# Editing a nanobody against a BolA-like protein

The target is a eukaryotic BolA-like protein, and the binder is a nanobody of 118 residues. All structures and outcomes here come from computer prediction rather than experiment.

Target sequence: MGVTKEKVESTLTSKLNPSHLEVIDTSGGCGAKFEIEIVSEQFEGKRLLARHRLVNAALEEEMKQIHALSIKKAMTPEQWKQQQESNAAA

Starting nanobody: QVQLVESGGGLVQAGGSLRLSCAASGSISSFNTMGWYRQAPGKQRDFLAVIFDTGKIIYADSVKGRFTISRDNAKNTAYLQMNSLKVEDTAVYYCAAISVADLGKRYWGQGTQVTVSS

Co-folded model of the target and the binder:
Amino acid sequence: MGVTKEKVESTLTSKLNPSHLEVIDTSGGCGAKFEIEIVSEQFEGKRLLARHRLVNAALEEEMKQIHALSIKKAMTPEQWKQQQESNAAA
Amino acid sequence: QVQLVESGGGLVQAGGSLRLSCAASGSISSFNTMGWYRQAPGKQRDFLAVIFDTGKIIYADSVKGRFTISRDNAKNTAYLQMNSLKVEDTAVYYCAAISVADLGKRYWGQGTQVTVSS
Repeated sequence: MGVTKEKVESTLTSKLNPSHLEVIDTSGGCGAKFEIEIVSEQFEGKRLLARHRLVNAALEEEMKQIHALSIKKAMTPEQWKQQQESNAAA
Repeated sequence: QVQLVESGGGLVQAGGSLRLSCAASGSISSFNTMGWYRQAPGKQRDFLAVIFDTGKIIYADSVKGRFTISRDNAKNTAYLQMNSLKVEDTAVYYCAAISVADLGKRYWGQGTQVTVSS
């Protein structure tokens, strides 16, 4: 049995203080597989691999029960703002 | 210039309720998140609840079911309804807000004291 989506959300919020967070249980509600979109200022100055390591480190306890974690987006607030502005201008 | 001002703290008996308010003023009229934290003497500041501009709400396990966060965007204000208060809820409660328009800068209020007596 995995962890709840709510636990994953609470942990990421507490440790990474995101300005945007989406967590999707892709294991049919079993809490074994998740997809994550996260925007955090703590990603500033870090390449993508280091950002993924921050997310994995934040979820160290949960990762003991999670089978698969897919990080779909790991962006800084500046990157997120630029994406939103580019979409609006299109 | 962004200012967050908390109010509504005070002394309450265990089992009681308090409602905290956080009014934001200044050059930013909207925030991607508004949230509540607390800090007891000698401890780290703990996350309690956050509400995103999408309406998504996230609670810490320690307060889920007892605390309710809400916001009034017209007043640029967040609220924390605290029910079934326990002595261990005694702390300074802080409001925080984040705007991606200000590159994700987090703003803090000055804090408001909540003391729960048995």

Residues are numbered sequentially along each chain, without an antibody numbering scheme.

The starting nanobody sits across a target helix, the loop that follows it and a neighboring strand. Its framework Phe47 and CDR2 residues Val50 and Ile58 cover the helix from target Glu9 to Ser14, while its Lys56 and Asp61 form salt bridges with target Glu9 and Lys7. Binder Thr33, Phe52 and Ile98 gather around target Ser19 on the strand. In CDR3, Arg106 hydrogen-bonds to target Asn17, and Val100 and Leu103 reach target Trp80 and Glu78.

Each design edits the template, meaning the best design so far, and is compared with it.

## 1. Lys56Arg and Gly104His

In CDR2, Lys56 pairs with target Glu9 while lying near the like-charged target Lys5. In CDR3, Gly104 only grazes target Glu41 and Pro77. With both edits, the nanobody is predicted to bind far less readily, and the template stays.

The model finds no convincing placement for this variant. Arginine keeps the charge but adds bulk, and histidine puts a ring where there was no side chain. Either could be responsible.

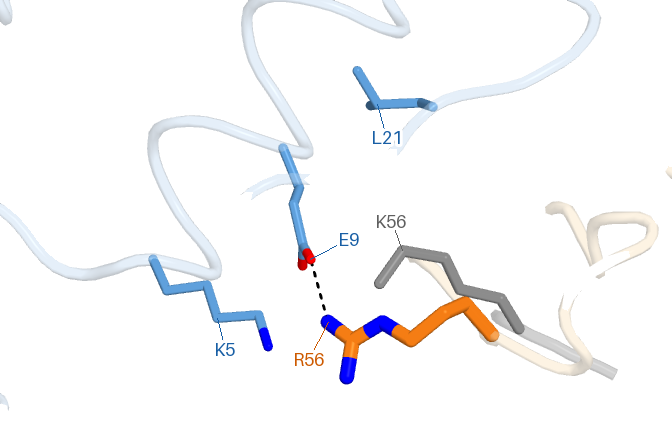
Lys56Arg with target Lys5, Glu9 and Leu21; in the close-ups, the old side chain is gray, the new one orange and target residues blue. Here and below, any dashes link polar atoms that lie close in one sampled model; the text counts only contacts that most of the models share.

## 2. Leu103Gly

Leu103 in CDR3 rests against target Glu78. Glycine here presumably makes a binder superior to the template, so the edit is carried forward.

Gly103 just brushes target Glu41 and Pro77, and no substantial new contact explains the gain. A greasy leucine may have been a poor neighbor for a charged glutamate, or glycine may let the loop settle more comfortably.

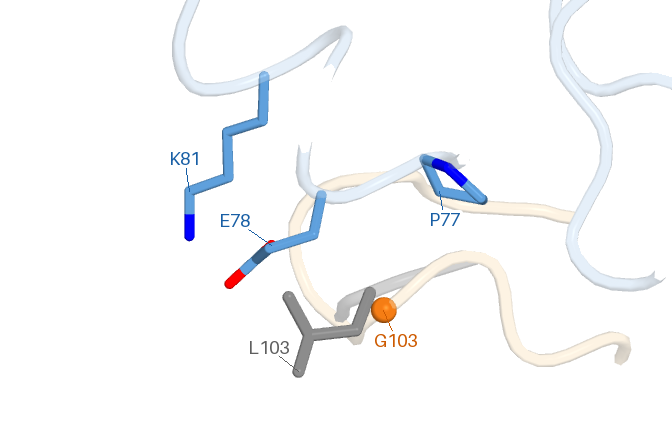
Leu103Gly with target Pro77, Glu78 and Lys81.

## 3. Ile28Thr

Ile28 in CDR1 has no lasting contact with the target. Per the model, threonine probably leaves affinity about the same, and the template keeps isoleucine.

Thr28 also stays clear of the target, which likely explains why its added polarity matters little. Elsewhere, binder Val100 picks up a contact with target Lys81, to no evident benefit.

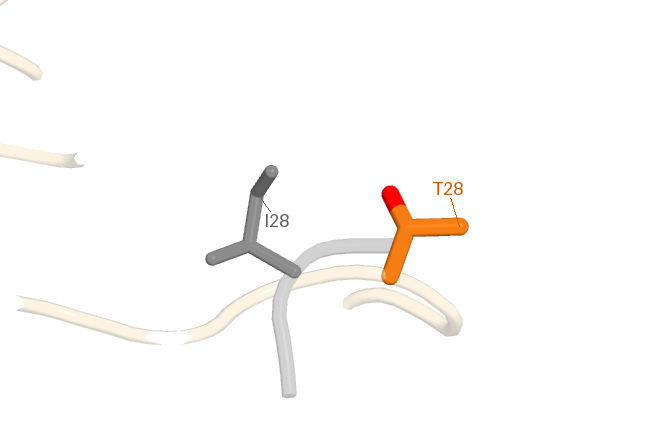
Ile28Thr, with no target residue near enough to draw.

## 4. Tyr59Leu

In the current template, Tyr59 of CDR2 makes only glancing contact with target Ser10. Leucine is predicted to be roughly neutral for binding and is not adopted.

Leu59 meets Ser10 just as lightly. In the starting design, this position hydrogen-bonded to Ser10 through backbone, so the aromatic ring may have little to contribute.

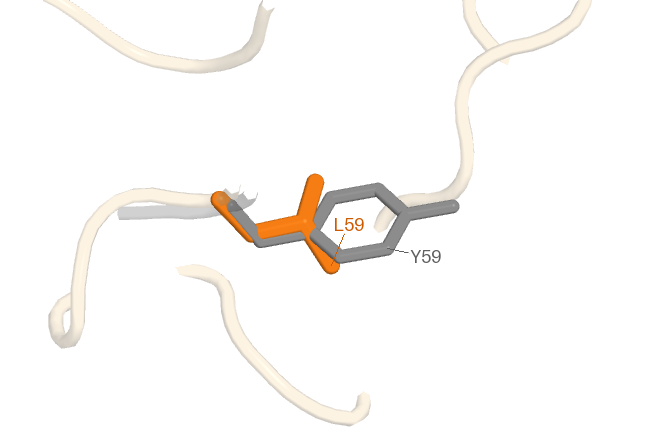
Tyr59Leu, with no target residue within drawing range.

## 5. Val50Ile

Val50 in CDR2 sits against Thr13 on the target helix. The isoleucine variant is dropped, with weaker predicted binding.

Although larger, Ile50 only skims target Thr13 and Pro18. Binder Thr33 trades packing against target Ser19 for a hydrogen bond to its backbone, Asp53 gains a bond to target His20, and Val100 shifts from target Pro77 to Lys81. Binder Arg106 loses its hydrogen bond to target Asn17. One extra carbon seems enough to nudge a snug interface out of position.

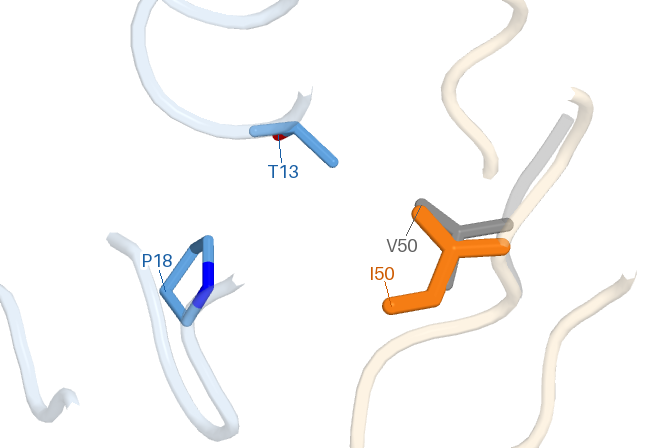
Val50Ile with target Thr13 and Pro18.

## 6. Thr33Ile and Tyr59Ser

Thr33 in CDR1 lies against target Ser19, and Tyr59 lightly touches target Ser10. Carrying both edits, the nanobody is expected to bind much less readily, and neither is kept.

No reliable complex emerges. Isoleucine removes a hydroxyl and adds bulk beside the strand, while serine removes most of a large side chain. Position 59 tolerated leucine, but that does not show it tolerates serine, so the cause stays open.

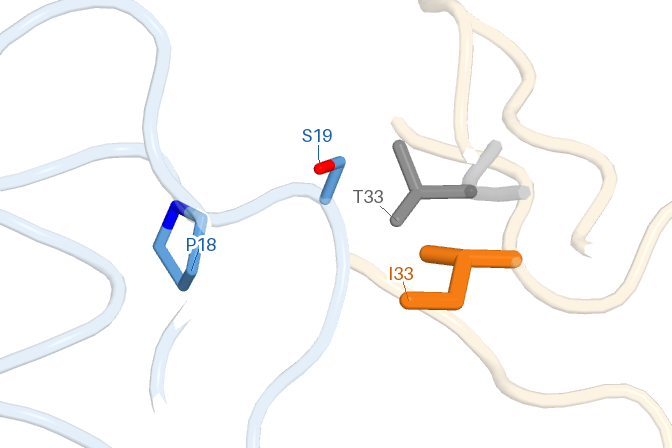
Thr33Ile with target Pro18 and Ser19.

## 7. Ile98His

Ile98 in CDR3 contacts target Ser19. Histidine presumably makes a binder inferior to the template, and isoleucine stays.

His98 actually touches more, hydrogen-bonding to Ser19 and lying against target Ser19, Glu41 and Pro77. Binder Arg106 moves its hydrogen bond to the backbone of target Asn17 and gains a salt bridge with Glu41. These additions do not explain the decline. Perhaps enclosing a polar ring costs more than the new bonds repay.

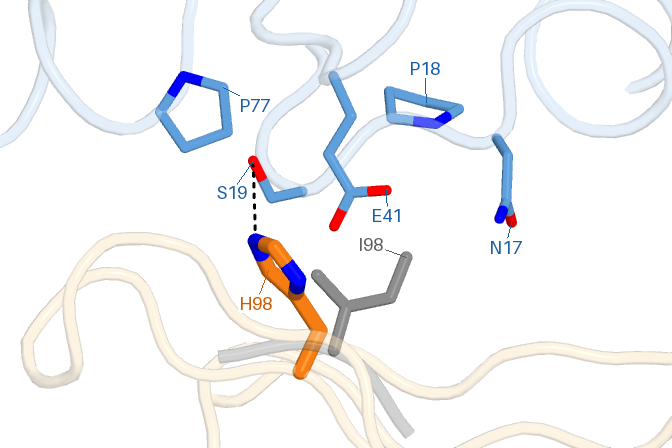
Ile98His with target Asn17, Pro18, Ser19, Glu41 and Pro77.

## 8. Ala101Ser

Ala101 in CDR3 is just within reach of target Lys81. According to the model, serine probably makes little difference to affinity, so the template is unchanged.

Ser101 has the same marginal contact. A small, uncharged hydroxyl apparently offers this flexible lysine little more than alanine does.

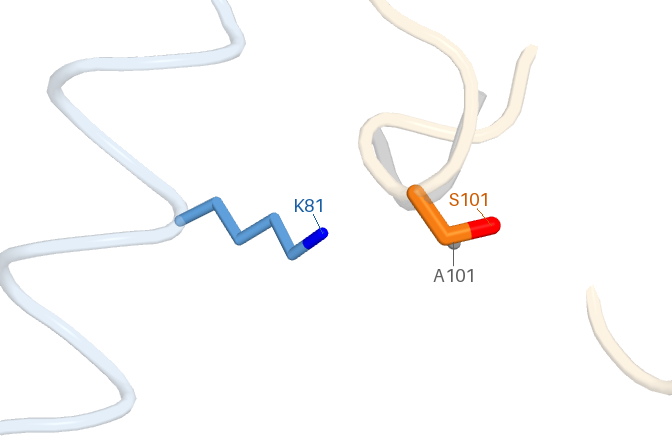
Ala101Ser with target Lys81.

## 9. Tyr59Gly and Ile98Val

Tyr59 grazes target Ser10, and Ile98 leans on target Ser19. Together, the edits are computed to be strongly unfavorable for binding, and both are discarded.

The model cannot place this variant with any certainty. Glycine could loosen the backbone at the end of CDR2, and valine could leave a gap under CDR3, but this design cannot separate the two.

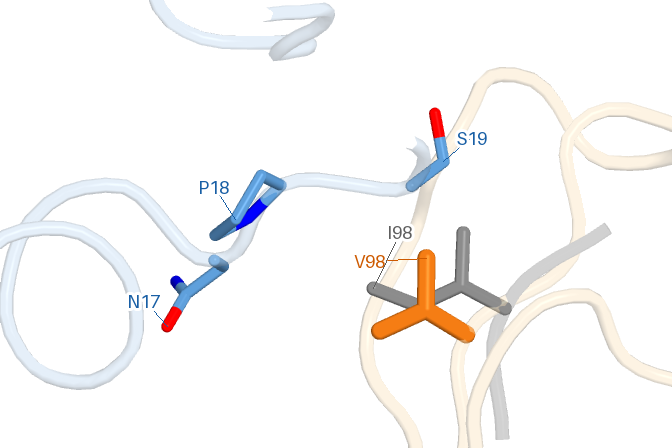
Ile98Val with target Asn17, Pro18 and Ser19.

## 10. Ile58Val

Ile58 in CDR2 lies along the target helix, touching Glu9, Ser10 and Thr13. The valine variant is a keeper: it is predicted to bind better and joins Gly103 in the template.

Val58 retains Glu9 and Ser10 but lets go of Thr13. As at position 50, valine is favored over isoleucine, which suggests that there is little spare room against this helix.

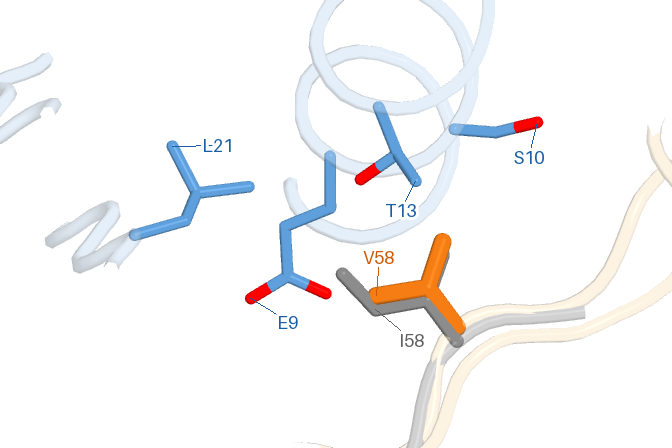
Ile58Val with target Glu9, Ser10, Thr13 and Leu21.

## 11. Ile28Thr and Ala101Asp

Ile28 is away from the interface, and Ala101 brushes target Lys81. With these two edits, the nanobody is modelled to bind about as before, so the template stands.

Thr28 still finds no partner. Asp101 forms a salt bridge with Lys81, and binder Lys56 gains contact with target Leu21. The charges match, but an exposed salt bridge competes with water and may yield little net benefit.

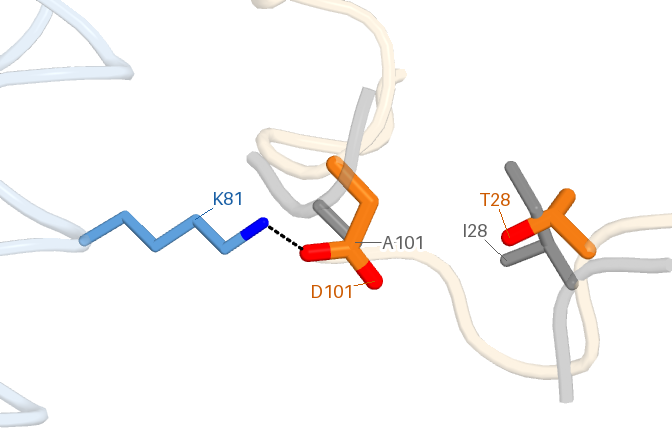
Ala101Asp and Ile28Thr, with target Lys81.

## 12. Ile57Arg and Ala101Asp

Ile57 in CDR2 makes no consistent target contact, while Ala101 again sits at the fringe of target Lys81. This pair presumably yields a better binder than the template, and both edits are carried forward.

Asp101 bridges to Lys81, and Arg57 stays off the target. The same bridge brought no clear gain in design 11, so it cannot simply take the credit. Arginine may help indirectly, perhaps by replacing an exposed greasy side chain, but neither edit is tested alone.

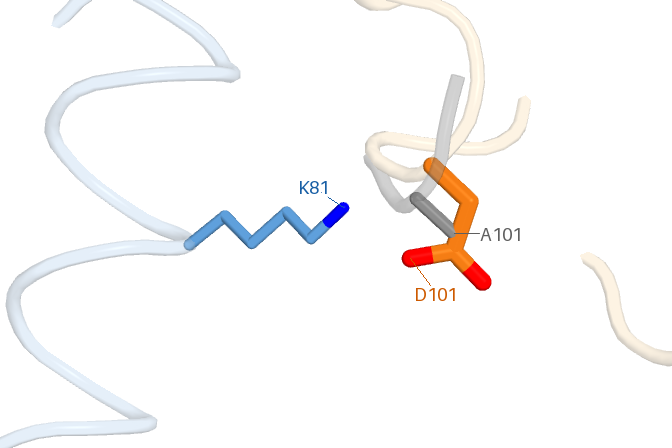
Ala101Asp with target Lys81.

## 13. Asn32Gln

Asn32 in CDR1 rests on target Ser19 in this template. The model suggests that glutamine leaves affinity essentially unchanged, and asparagine is retained.

Gln32 keeps the same contact. Both side chains end in an amide, and there seems to be space for the extra carbon.

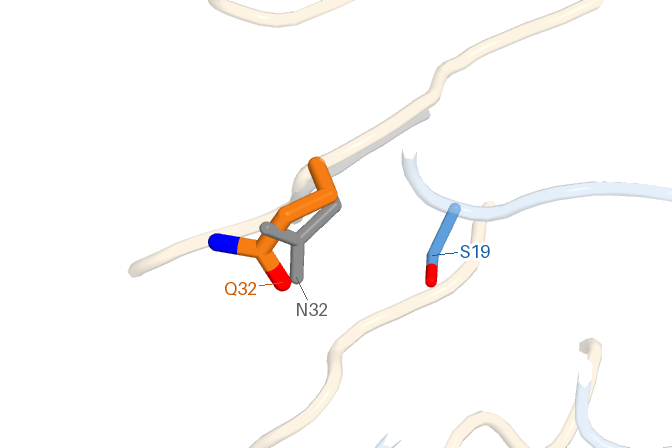
Asn32Gln with target Ser19.

## 14. Phe52Lys

Phe52 in CDR2 spans target Pro18, Ser19, His20 and Leu21, where the loop runs into the strand. Lysine is predicted to be very unfavorable for binding and is rejected.

The variant has no dependable docking position. A thin, charged chain probably cannot replace the broad, flat surface that the ring lays over this stretch.

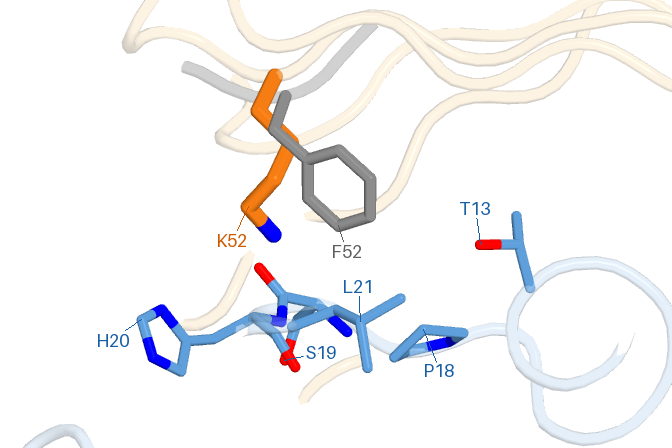
Phe52Lys, overlaid on the template's pose, with target Thr13, Pro18, Ser19, His20 and Leu21.

## 15. Thr33Lys and Asp101Ala

Thr33 touches target Ser19, and Asp101 pairs with target Lys81. This variant is set aside, as it is expected to bind worse.

Lys33 hydrogen-bonds to target Asn17 and the backbone of Pro18, while Ala101 gives up the salt bridge. Binder Ile98 loses its contact with Asn17, and Lys56 gains one with target Glu22. Crowding by the long lysine, loss of the charge pair, or both could account for the result.

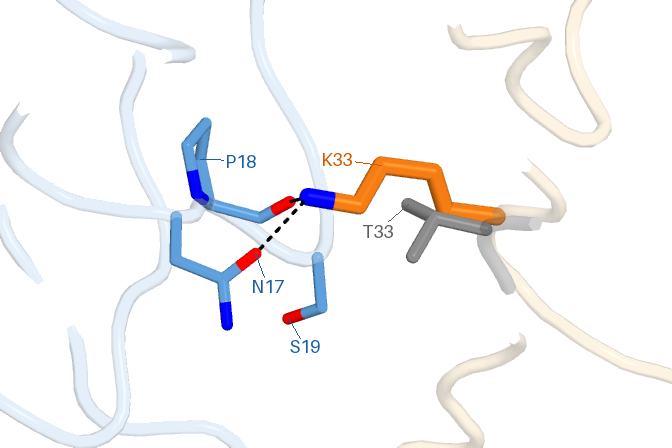
Thr33Lys with target Asn17, Pro18 and Ser19.

## 16. Ile98Val

In the present template, Ile98 nestles against target Asn17. With valine as the only edit, the nanobody is predicted to bind less readily, so isoleucine remains.

Val98 no longer holds Asn17 and only brushes Ser19. Taken with the histidine result, this suggests a need for a nonpolar side chain with isoleucine's reach. The shortening may also have contributed in design 9.

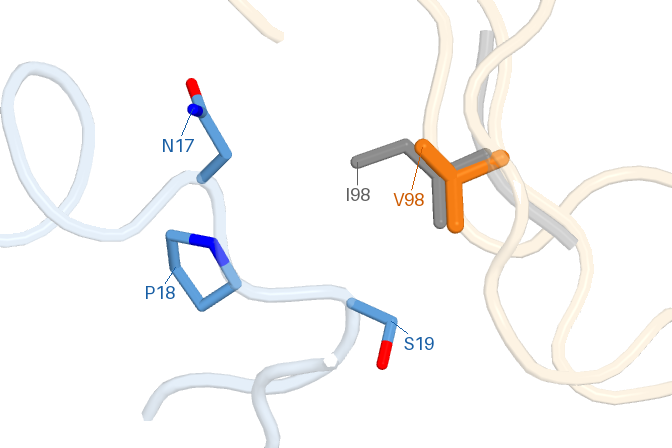
Ile98Val with target Asn17, Pro18 and Ser19.

## 17. Phe52Leu

Phe52 covers the target from Pro18 through Leu21. Leucine presumably makes a far poorer binder than the template and is not kept.

Leu52 holds on to Leu21 alone. Binder Asp53 now touches and hydrogen-bonds to target His20, and Lys56 forms a salt bridge with target Glu6, but these do not compensate. Since both lysine and leucine fare badly, the ring's size and shape probably matter beyond its being hydrophobic.

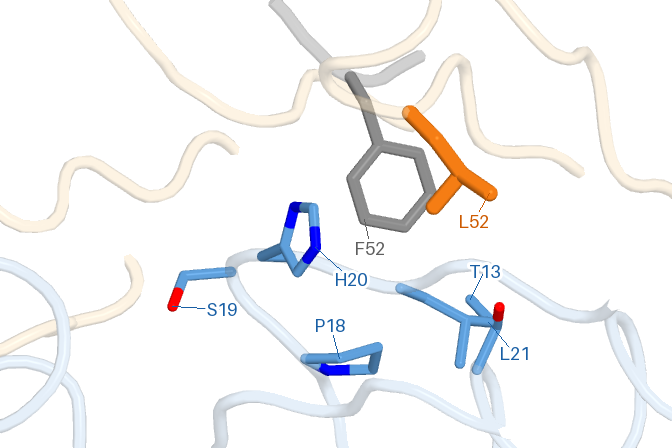
Phe52Leu with target Thr13, Pro18, Ser19, His20 and Leu21.

## What this target wants

The best design overall is design 12, which carries Ile57Arg, Ile58Val, Ala101Asp and Leu103Gly. It is predicted to bind far better than the starting nanobody, with a confidently modelled interface.

Final nanobody: QVQLVESGGGLVQAGGSLRLSCAASGSISSFNTMGWYRQAPGKQRDFLAVIFDTGKRVYADSVKGRFTISRDNAKNTAYLQMNSLKVEDTAVYYCAAISVDDGGKRYWGQGTQVTVSS

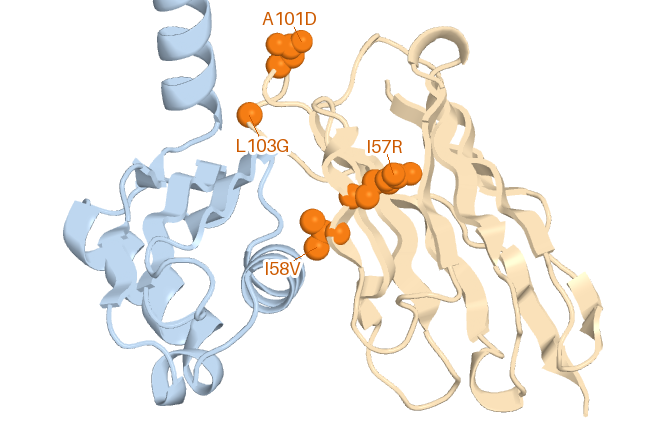
The final complex, with the target pale blue, the binder pale orange and side chains that differ from the start shown as orange spheres.

The predictions favor an aromatic ring at binder position 52, spread over target Pro18 to Leu21, and isoleucine at 98 against target Asn17. Along the target helix, they favor compact valines at binder positions 50 and 58, with Phe47 covering target Thr13 and Ser14. Binder Thr33 beside target Ser19 looks prudent to keep, though it was only changed alongside other edits.

Polar contacts complete the modelled interface: binder Lys56 with target Glu9, Asp61 with Lys7, Asp101 with Lys81, and Arg106 with Asn17. Their individual worth is untested, and Asp101 is favored only in company with Arg57. At binder position 103, glycine is preferred to leucine, while positions 28, 32 and 59 tolerate threonine, glutamine and leucine respectively.

The predictions argue against extra bulk facing the helix, losing the ring at 52, and a shorter or polar side chain at 98. They also caution against judging a design by its new hydrogen bonds, since several variants gain them and are still expected to bind worse.